# Shaping a minibinder for a Citrobacter hydrolase

The target is an SGNH/GDSL hydrolase family protein from Citrobacter freundii.

Target sequence: MINMVEKSTSIEYDLPTKFSRKSMMFKKFLLSLLLSAGISGYATAWDYTAMTPDPVPDEVDIAFIGNSITRHAPNKELDWSGDWGMGASKKENDYAHRTATMLGVSQSKIYTRNLYPFETSADSVVGIIDSLETLLSKSKTIVVQLSENVSATGNGGVKQFKKSYSKLISSIPKGKNIFCISSFWKSDETDNVIKSVCNKYGGKYVFIGDIYQNQFAHQNSVLFTNQGVQVHPNDYSMNLIAERLSEKMKANQ

Starting binder: MKLTLKELKKDIAEEPNLNIMLLDAIGQLAKQNKAGREIAKKLRPKVFKDFKKVLKETKPFREA

Predicted structure:
């Protein structure tokens, strides 16, 4: 593959017509139309160009893949300016970075990624898992933190989550250390799915569902104005999640 | 509008993300009401078929 320098002239390439800009323009138009109809308040905050994952480093000791609790890009409509675990006051205080610190793992050897919309869009799962191939191959330990956006609504509920979660966990190459985090918000049905699927594929289940009941666990109204952000783990909860996760990981060396 | 090779490769690599967002938005549309469900039934197969095609075709550009 030839990489052209920025000084190159514009060239009409011999790429197949299947990469037509018309197709992308139509999809952008259709997406704009659907978002204008107000159909996806949570999902409307995502920009398709912002969904490209970070490059995978040569060595990854711990990969954290999950939802907004693991990492969420800045979003002005949510009044969220971070690019780390939503609810934490700073990057160093989210559960992934605290876990690395507690284990003595370099910050340069961990990787975090939000798998939006894994929990809400069954049709997207094949593409999400495909995009994880290099990360999963290069990582020694995989921490999976998903379920909180699994809705009781529609066709994407707990039954579909079991199918999607099974496909994800089974896609992790043999020989990797797998840790599966329960729901932060109490959810027996999704927790049963996480526990059973994780154990089936040799992973270790980490229960965190009791932390939410602590009155200091998620009430961040002083730091955040958006109610959806306010219910995410605060620094106190992020620390407890990290303690529990790191203790489990140490016990399973 | 003119694109460099680098910009074109980036556009190609990002195209499946549009399908992903569309599929999520279509799923939300289906949950709003009966009219939304009927529209989603027509849109979803088309966007998903295109997604499978685009995902396969863009793989070399997404791994580079």
């Amino acid at each position: 593959m030839i990489n052209m320098v920025e000084k190159s002239t514009s060239i009409e390439y011999d790429l197949p017509t299947k990469f037509s800009r018309k197709s992308m323009m139509f999809k952008k138009f259709l997406l704009s139309l659907l978002l204008s109809a107000g159909i996806s308040g949570y999902a409307t905050a995502w920009d398709y160009t912002a969904m490209t994952p970070d490059p995978v480093p040569d060595e990854v000791d711990i990969a954290f893949i999950g939802n907004s609790i693991t990492r969420h890009a800045p979003n002005k409509e949510l009044d969220w300016s971070g690019d780390w675990g939503m609810g934490a006051s700073k990057k160093e205080n989210d559960y992934a970075h605290r876990t690395a610190t507690m284990l003595g793992v370099s910050q340069s050897k961990i990787y975090t990624r939000n798998l939006y919309p894994f929990e809400t869009s069954a049709d997207s799962v094949v593409g999400i898992i495909d995009s994880l191939e290099t990360l999963l191959s290069k990582s020694k330990t995989i921490v999976v933190q998903l379920s909180e956006n699994v809705s009781a609504t529609g066709n994407g509920g707990v039954k579909q989550f079991k199918k999607s979660y099974s496909k994800l966990i089974s896609s992790i190459p043999k020989g990797k250390n797998i840790f599966c985090i329960s729901s932060f918000w109490k959810s027996d049905e999704t927790d049963n799915v996480i526990k059973s699927v994780c154990n089936k594929y040799g992973g270790k289940y980490v229960f965190i569902g009791d932390i939410y009941q602590n009155q200091f666990a998620h009430q961040n109204s002083v730091l955040f104005t958006n109610q959806g952000v306010q219910v995410h783990p605060n620094d106190y909860s992020m620390n407890l999640i990290a303690e529990r996760l790191s203790e489990k990981m140490k016990a399973n060396q | 509008m003119k694109l460099t090779l680098k910009e074109l490769k980036k556009d190609i690599a990002e195209e499946p993300n549009l399908n992903i967002m569309l599929l999520d938005a279509i799923g939300q549309l289906a949950k709003q009401n009966k009219a939304g469900r009927e529209i989603a039934k027509k849109l979803r197969p088309k966007v998903f078929k295109d997604f499978k095609k685009v995902l396969k075709e863009t793989k070399p550009f997404r791994e580079a």

All structures and binding changes here are computed predictions, unconfirmed by measurement.

## The first helix and its surroundings

Problem 1. What do Pro16→Glu, Asp24→His and Phe48→Tyr do to the starting binder?

Solution. Predicted binding is far weaker. Asp24 had hydrogen-bonded to target Tyr116 and Thr120, and Phe48 lay against target Asp123. The variant cannot be placed reliably, so the cause is unclear.

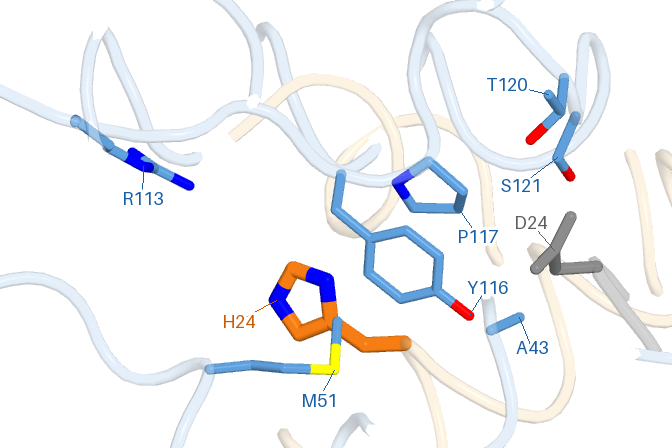
Asp24→His overlaid on the earlier pose near target Tyr116 and Thr120, with the old side chain gray, the new orange and the target blue. Here and below, any dashes link polar atoms that lie close in one sampled model; a bond that most other predictions lack is treated as absent in the text.

Problem 2. How does the starting binder take Leu5→Glu, Ile20→Val and Lys31→Ile?

Solution. Predicted binding is much weaker, with no dependable pose. Ile20 had nestled against target Met51, Pro117 and Ser124; shortening it may cost packing, though its effect is not isolated.

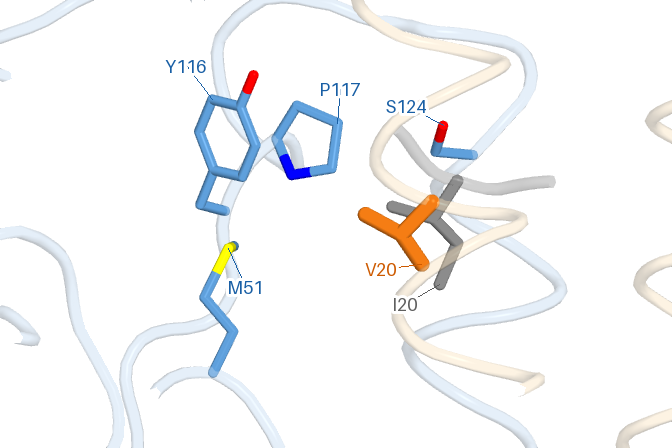
Ile20→Val beside target Met51, Pro117 and Ser124.

Problem 3. What about Leu3→Tyr, Lys31→Thr and Gln32→Leu?

Solution. Again, predicted binding is far weaker. Leu3 had touched target Arg21, and Gln32 target Ile39, but the new placement is too uncertain to interpret.

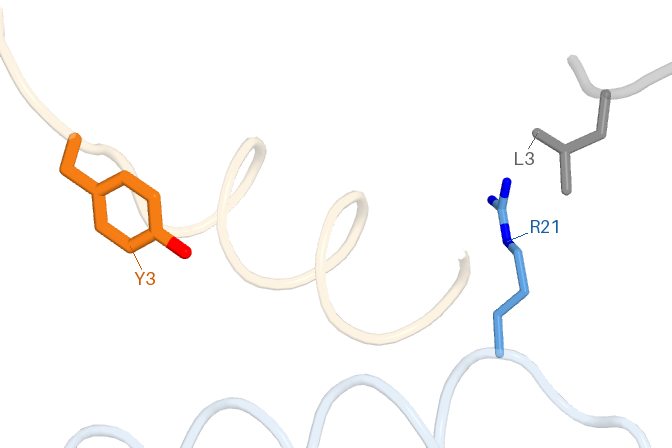
Leu3→Tyr overlaid on the earlier pose near target Arg21.

Problem 4. Suppose Pro16→Glu and Asp24→His come with Ala64→Met. What follows?

Solution. Predicted binding is stronger, making this the best design so far. His24 trades the aspartate's hydrogen bonds for one to target Ser121 and a backbone bond to target Ser124. Met64 gains packing against target Tyr13, while Glu16 grazes target Ser131. The whole binder shifts, and its Leu3 pairs backbones with target Tyr13. No single mutation can take the credit.

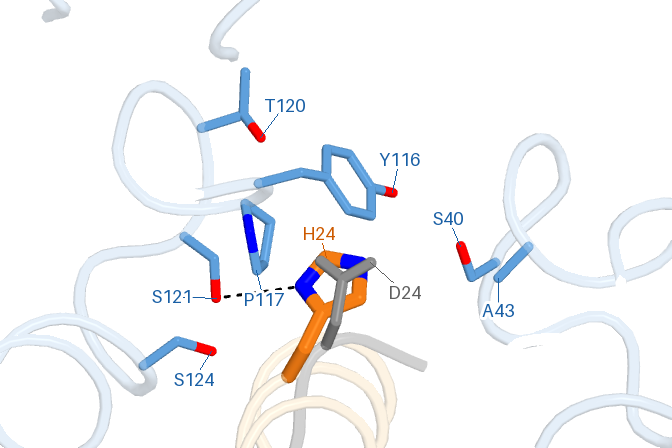
Asp24→His among target Tyr116, Pro117, Ser121 and Ser124.

Problem 5. Building on that design, what do Glu15→Phe, Phe61→Glu and Glu63→Leu bring?

Solution. They leave predicted binding far weaker. Phe15 still meets target Phe19 and Met24 but cannot replace the salt bridge to target Lys27. Glu61 gives up the ring's contacts with target Tyr13 and Pro16, and Leu63 leaves target Thr134. Charge and packing losses probably both matter.

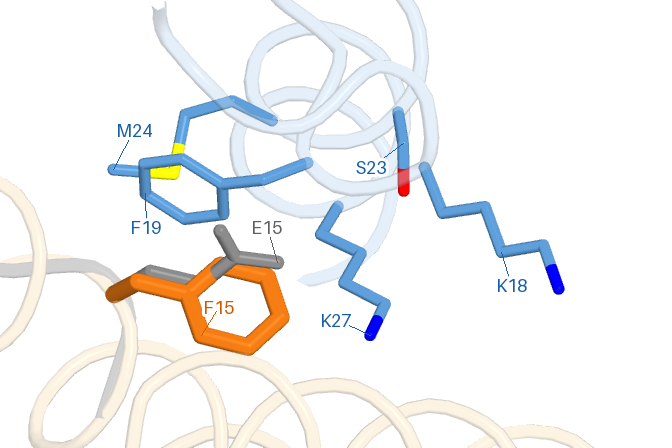
Glu15→Phe near target Phe19, Met24 and Lys27.

Problem 6. How do Leu8→Ile and Asn17→Phe fare in the first helix?

Solution. Predicted binding is stronger, and both are carried forward. Asn17 had hydrogen-bonded to the backbone of target Tyr48. Phe17 instead packs against that residue while retaining target Met51, Thr52 and Pro53, a largely nonpolar patch that plausibly suits a ring. Ile8, moving from target Phe19 to Tyr13 and Leu15, may also contribute.

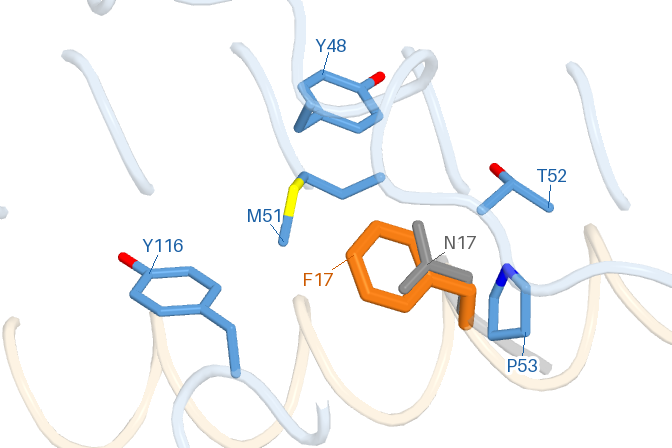
Asn17→Phe against target Tyr48, Met51, Thr52 and Pro53.

## The edges of the interface

Problem 7. What happens with Arg44→His and Glu57→Trp in the second helix?

Solution. Predicted binding is far weaker than in round 6, and no trustworthy pose emerges. Arg44 had hydrogen-bonded to the backbone of target Asp123, which histidine may be too short to reach. Glu57 only skimmed target Pro16 and Lys18.

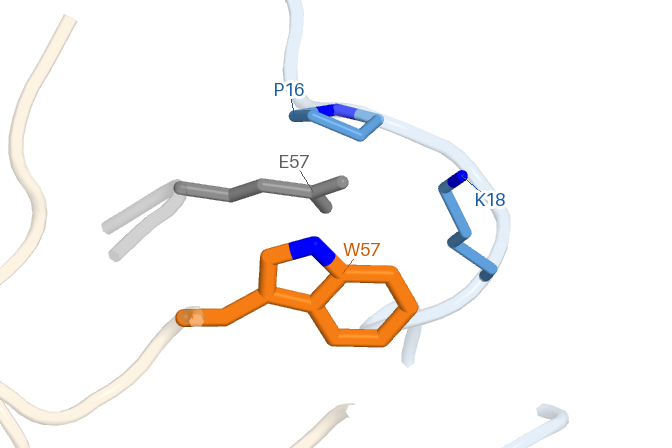
Glu57→Trp overlaid on the earlier pose near target Pro16 and Lys18.

Problem 8. And with Leu3→Lys, Gln32→Asp and Arg44→Leu?

Solution. Much weaker binding is predicted, with placement unresolved. Leu3 had rested against target Leu15, while Gln32 and Arg44 hydrogen-bonded to the target backbone at Gly38 and Asp123. Aspartate and leucine side chains cannot donate such bonds, a possible explanation.

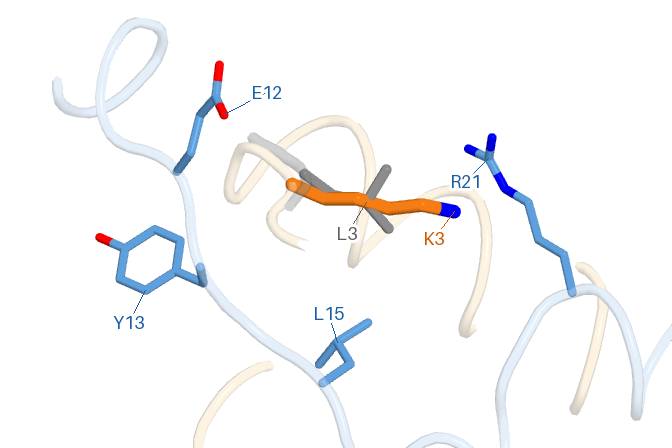
Leu3→Lys overlaid on the earlier pose near target Tyr13 and Leu15.

Problem 9. Near the binder's ends, what do Leu5→Pro and Glu63→Asp do?

Solution. Predicted binding is weaker. Pro5 still touches target Tyr13, and position 63 remains marginal, but binder Ile8 loses target Leu15. Proline may disturb the start of the helix.

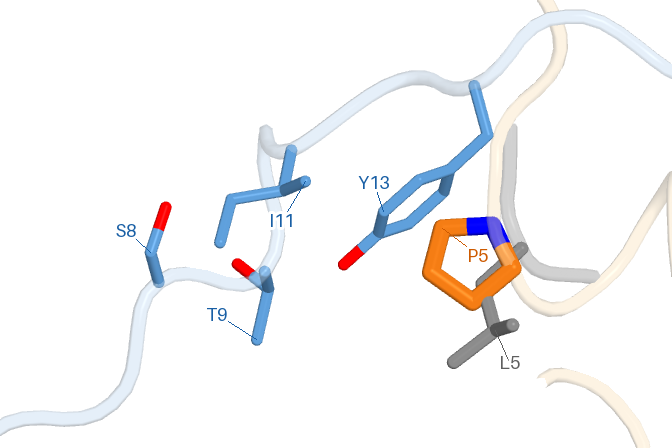
Leu5→Pro beside target Thr9, Ile11 and Tyr13.

## Along the target's Phe19 to Leu34 stretch

Problem 10. What is the effect of Leu22→Phe with Thr58→Val?

Solution. Predicted binding comes out weaker. Phe22 keeps target Lys27, Leu30 and Leu31 and adds Leu34, yet binder Leu18 and Asn19 lose their packing against that lysine. Perhaps the ring displaces its neighbours. Val58 touches target Phe19, as threonine did.

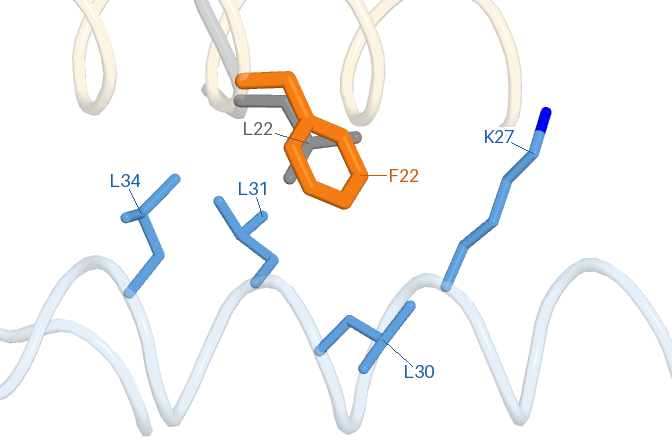
Leu22→Phe among target Lys27, Leu30, Leu31 and Leu34.

Problem 11. What if one side chain shrinks, Ile12→Val, and another grows, Leu43→Phe?

Solution. Weaker binding is predicted. Val12 still meets target Phe19, but Phe43 loses leucine's contact with target Leu34. Reduced nonpolar packing may be responsible.

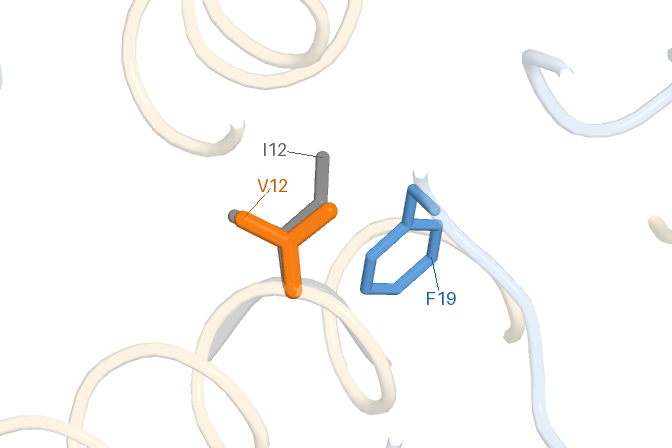
Ile12→Val next to target Phe19.

Problem 12. How do two charge reversals, Glu15→Lys and Asp50→Lys, fare alongside Ile20→Met?

Solution. Predicted binding is far weaker, without a reliable pose. Both acids had formed salt bridges with target Lys27, which lysines would probably repel. Altering Ile20, previously against target Gly127 and Ile128, could matter too.

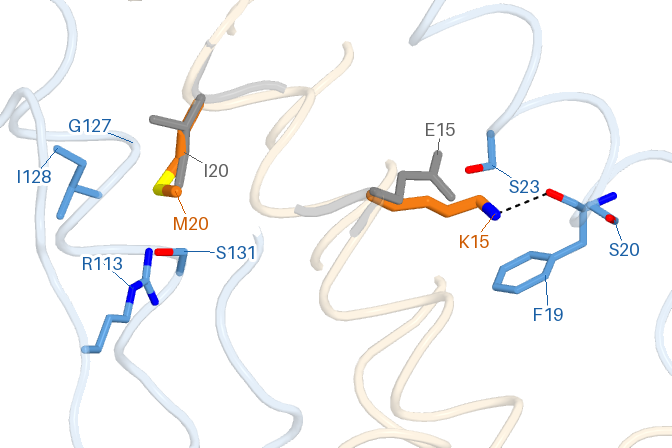
Ile20→Met and Glu15→Lys with target Phe19, Gly127 and Ile128.

Problem 13. What comes of Asp11→Glu and Glu16→Leu?

Solution. Predicted binding is about the same, so neither is kept. Glu11 leaves target Met24 but preserves the salt bridge to target Arg21. Leu16 loses target Ser131, apparently a minor contact.

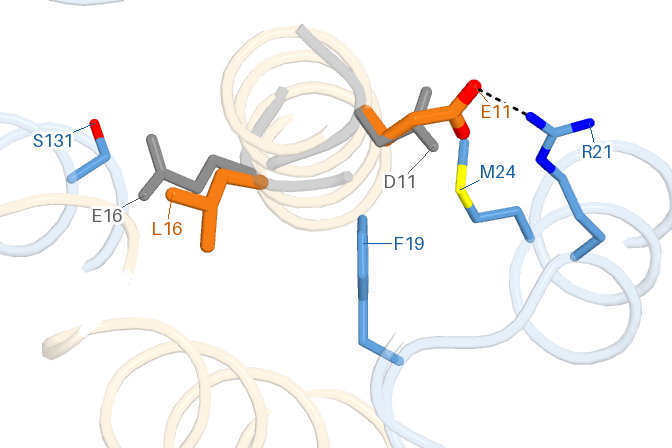
Asp11→Glu and Glu16→Leu with target Arg21, Met24 and Ser131.

## The middle of the first helix

Problem 14. Where do Leu3→Met and Phe17→Asp lead?

Solution. To far weaker predicted binding. Met3 reproduces leucine's contacts, whereas Asp17 keeps target Thr52 and Pro53 but loses Tyr48 and Met51. Putting a small charged group on this nonpolar patch is the likelier cause.

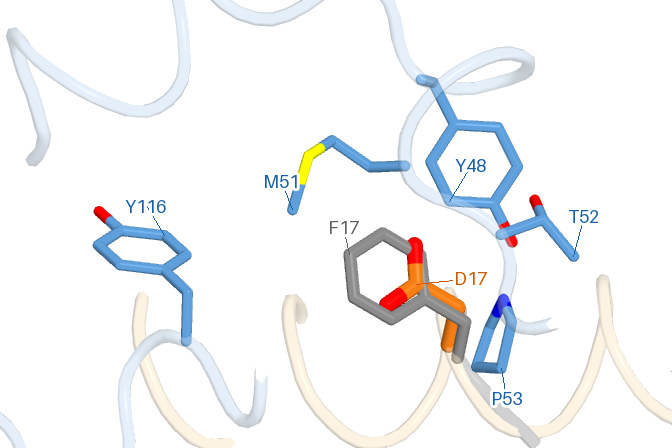
Phe17→Asp near target Tyr48, Met51, Thr52 and Pro53.

Problem 15. What do the flexible side chains of Leu18→Met and His24→Lys change?

Solution. Predicted binding gets weaker. Met18 adds target Leu31 and Lys24 adds target Tyr116, but the hydrogen bond to target Ser121 disappears, as does binder Glu14's salt bridge to target Lys28. These polar losses may outweigh the gains.

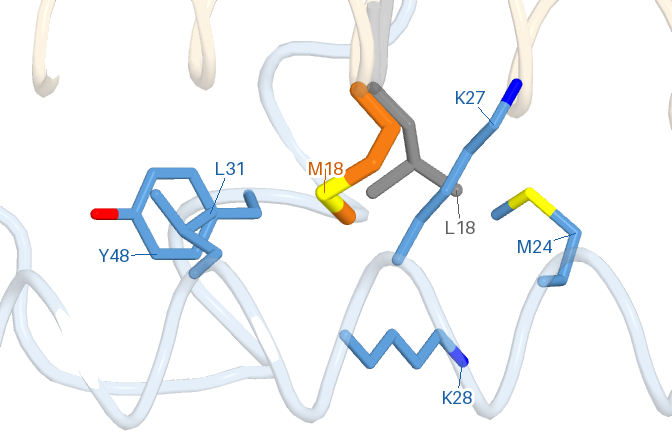
Leu18→Met among target Met24, Lys27, Lys28 and Leu31.

## The second helix and the charged flanks

Problem 16. How does the binder respond to Leu55→Phe and Arg62→Met?

Solution. Predicted binding is far weaker. Position 55 moves from target Asp130 to Glu133. Met62 lacks arginine's salt bridge to target Glu133 and hydrogen bond to target Thr134, suggesting that this surface prefers polar partners.

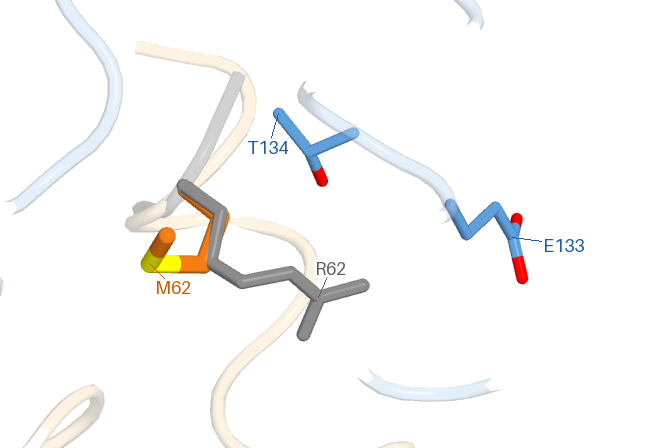
Arg62→Met beside target Glu133 and Thr134.

Problem 17. What about Phe48→Tyr with Pro60→Glu?

Solution. Predicted binding is stronger, and this replaces round 6 as the best design so far. Binder Tyr48 keeps the ring against target Val126 and adds a hydrogen bond to target Asp130, presumably through its hydroxyl. Position 60 has no lasting target contact either way, although removing proline may steady the helix. All three mutations from round 1 are now present, so their effect seems to depend on context.

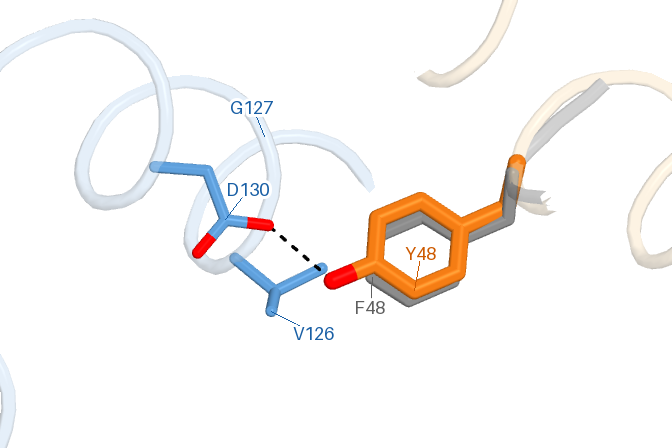
Phe48→Tyr near target Val126, Gly127 and Asp130.

Problem 18. What do the opposite charge reversals Glu14→Lys and Lys53→Glu do to that design?

Solution. Predicted binding is essentially unchanged, and neither is kept. Lys14 forfeits a salt bridge with target Lys28, while Glu53 turns a like-charge encounter with target Lys18 into a salt bridge. The effects may cancel.

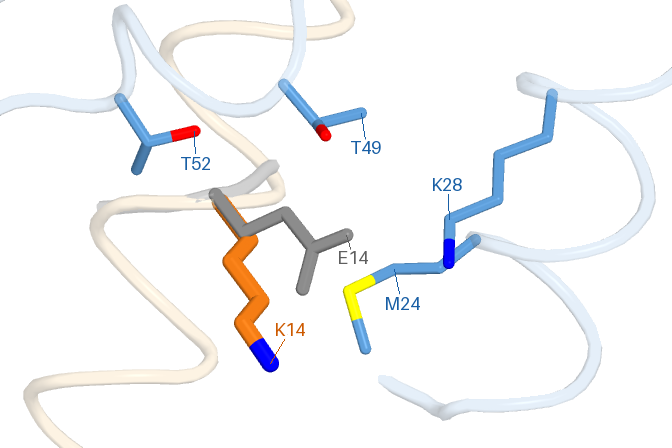
Glu14→Lys near target Met24, Lys28 and Thr52.

## The whole interface

The best design overall comes from round 17, with far stronger predicted binding than the start. It carries Leu8→Ile, Pro16→Glu, Asn17→Phe, Asp24→His, Phe48→Tyr, Pro60→Glu and Ala64→Met.

Final binder: MKLTLKEIKKDIAEEEFLNIMLLHAIGQLAKQNKAGREIAKKLRPKVYKDFKKVLKETKEFREM

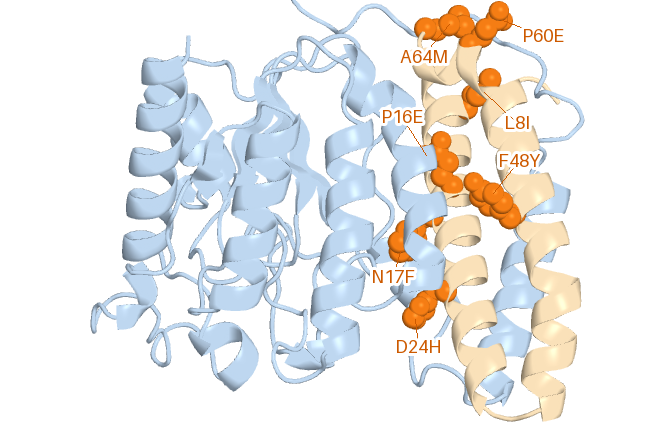
The final complex, with the target pale blue, the binder pale orange and side chains that differ from the start as orange spheres.

Because mutations came in groups, each position's preference is an inference. The predictions favor an aromatic ring at binder position 17, against target Tyr48 and Met51, and nonpolar side chains at 3, 8, 61 and 64 around target Tyr13, Leu15 and Pro16. They also favor retaining binder Ile12, Ile20 and Leu22.

Among polar groups, they favor acids at binder positions 15 and 50 for target Lys27, and either acid at 11 for target Arg21. Binder His24, Arg44, Tyr48 and Arg62 supply hydrogen bonds to target Ser121, the Asp123 backbone, Asp130 and Thr134, respectively.

The predictions argue against charge at binder positions 17 and 61, lysines facing target Lys27, proline at 5, extra bulk at 22 or 43, and nonpolar replacements for the arginines at 44 and 62.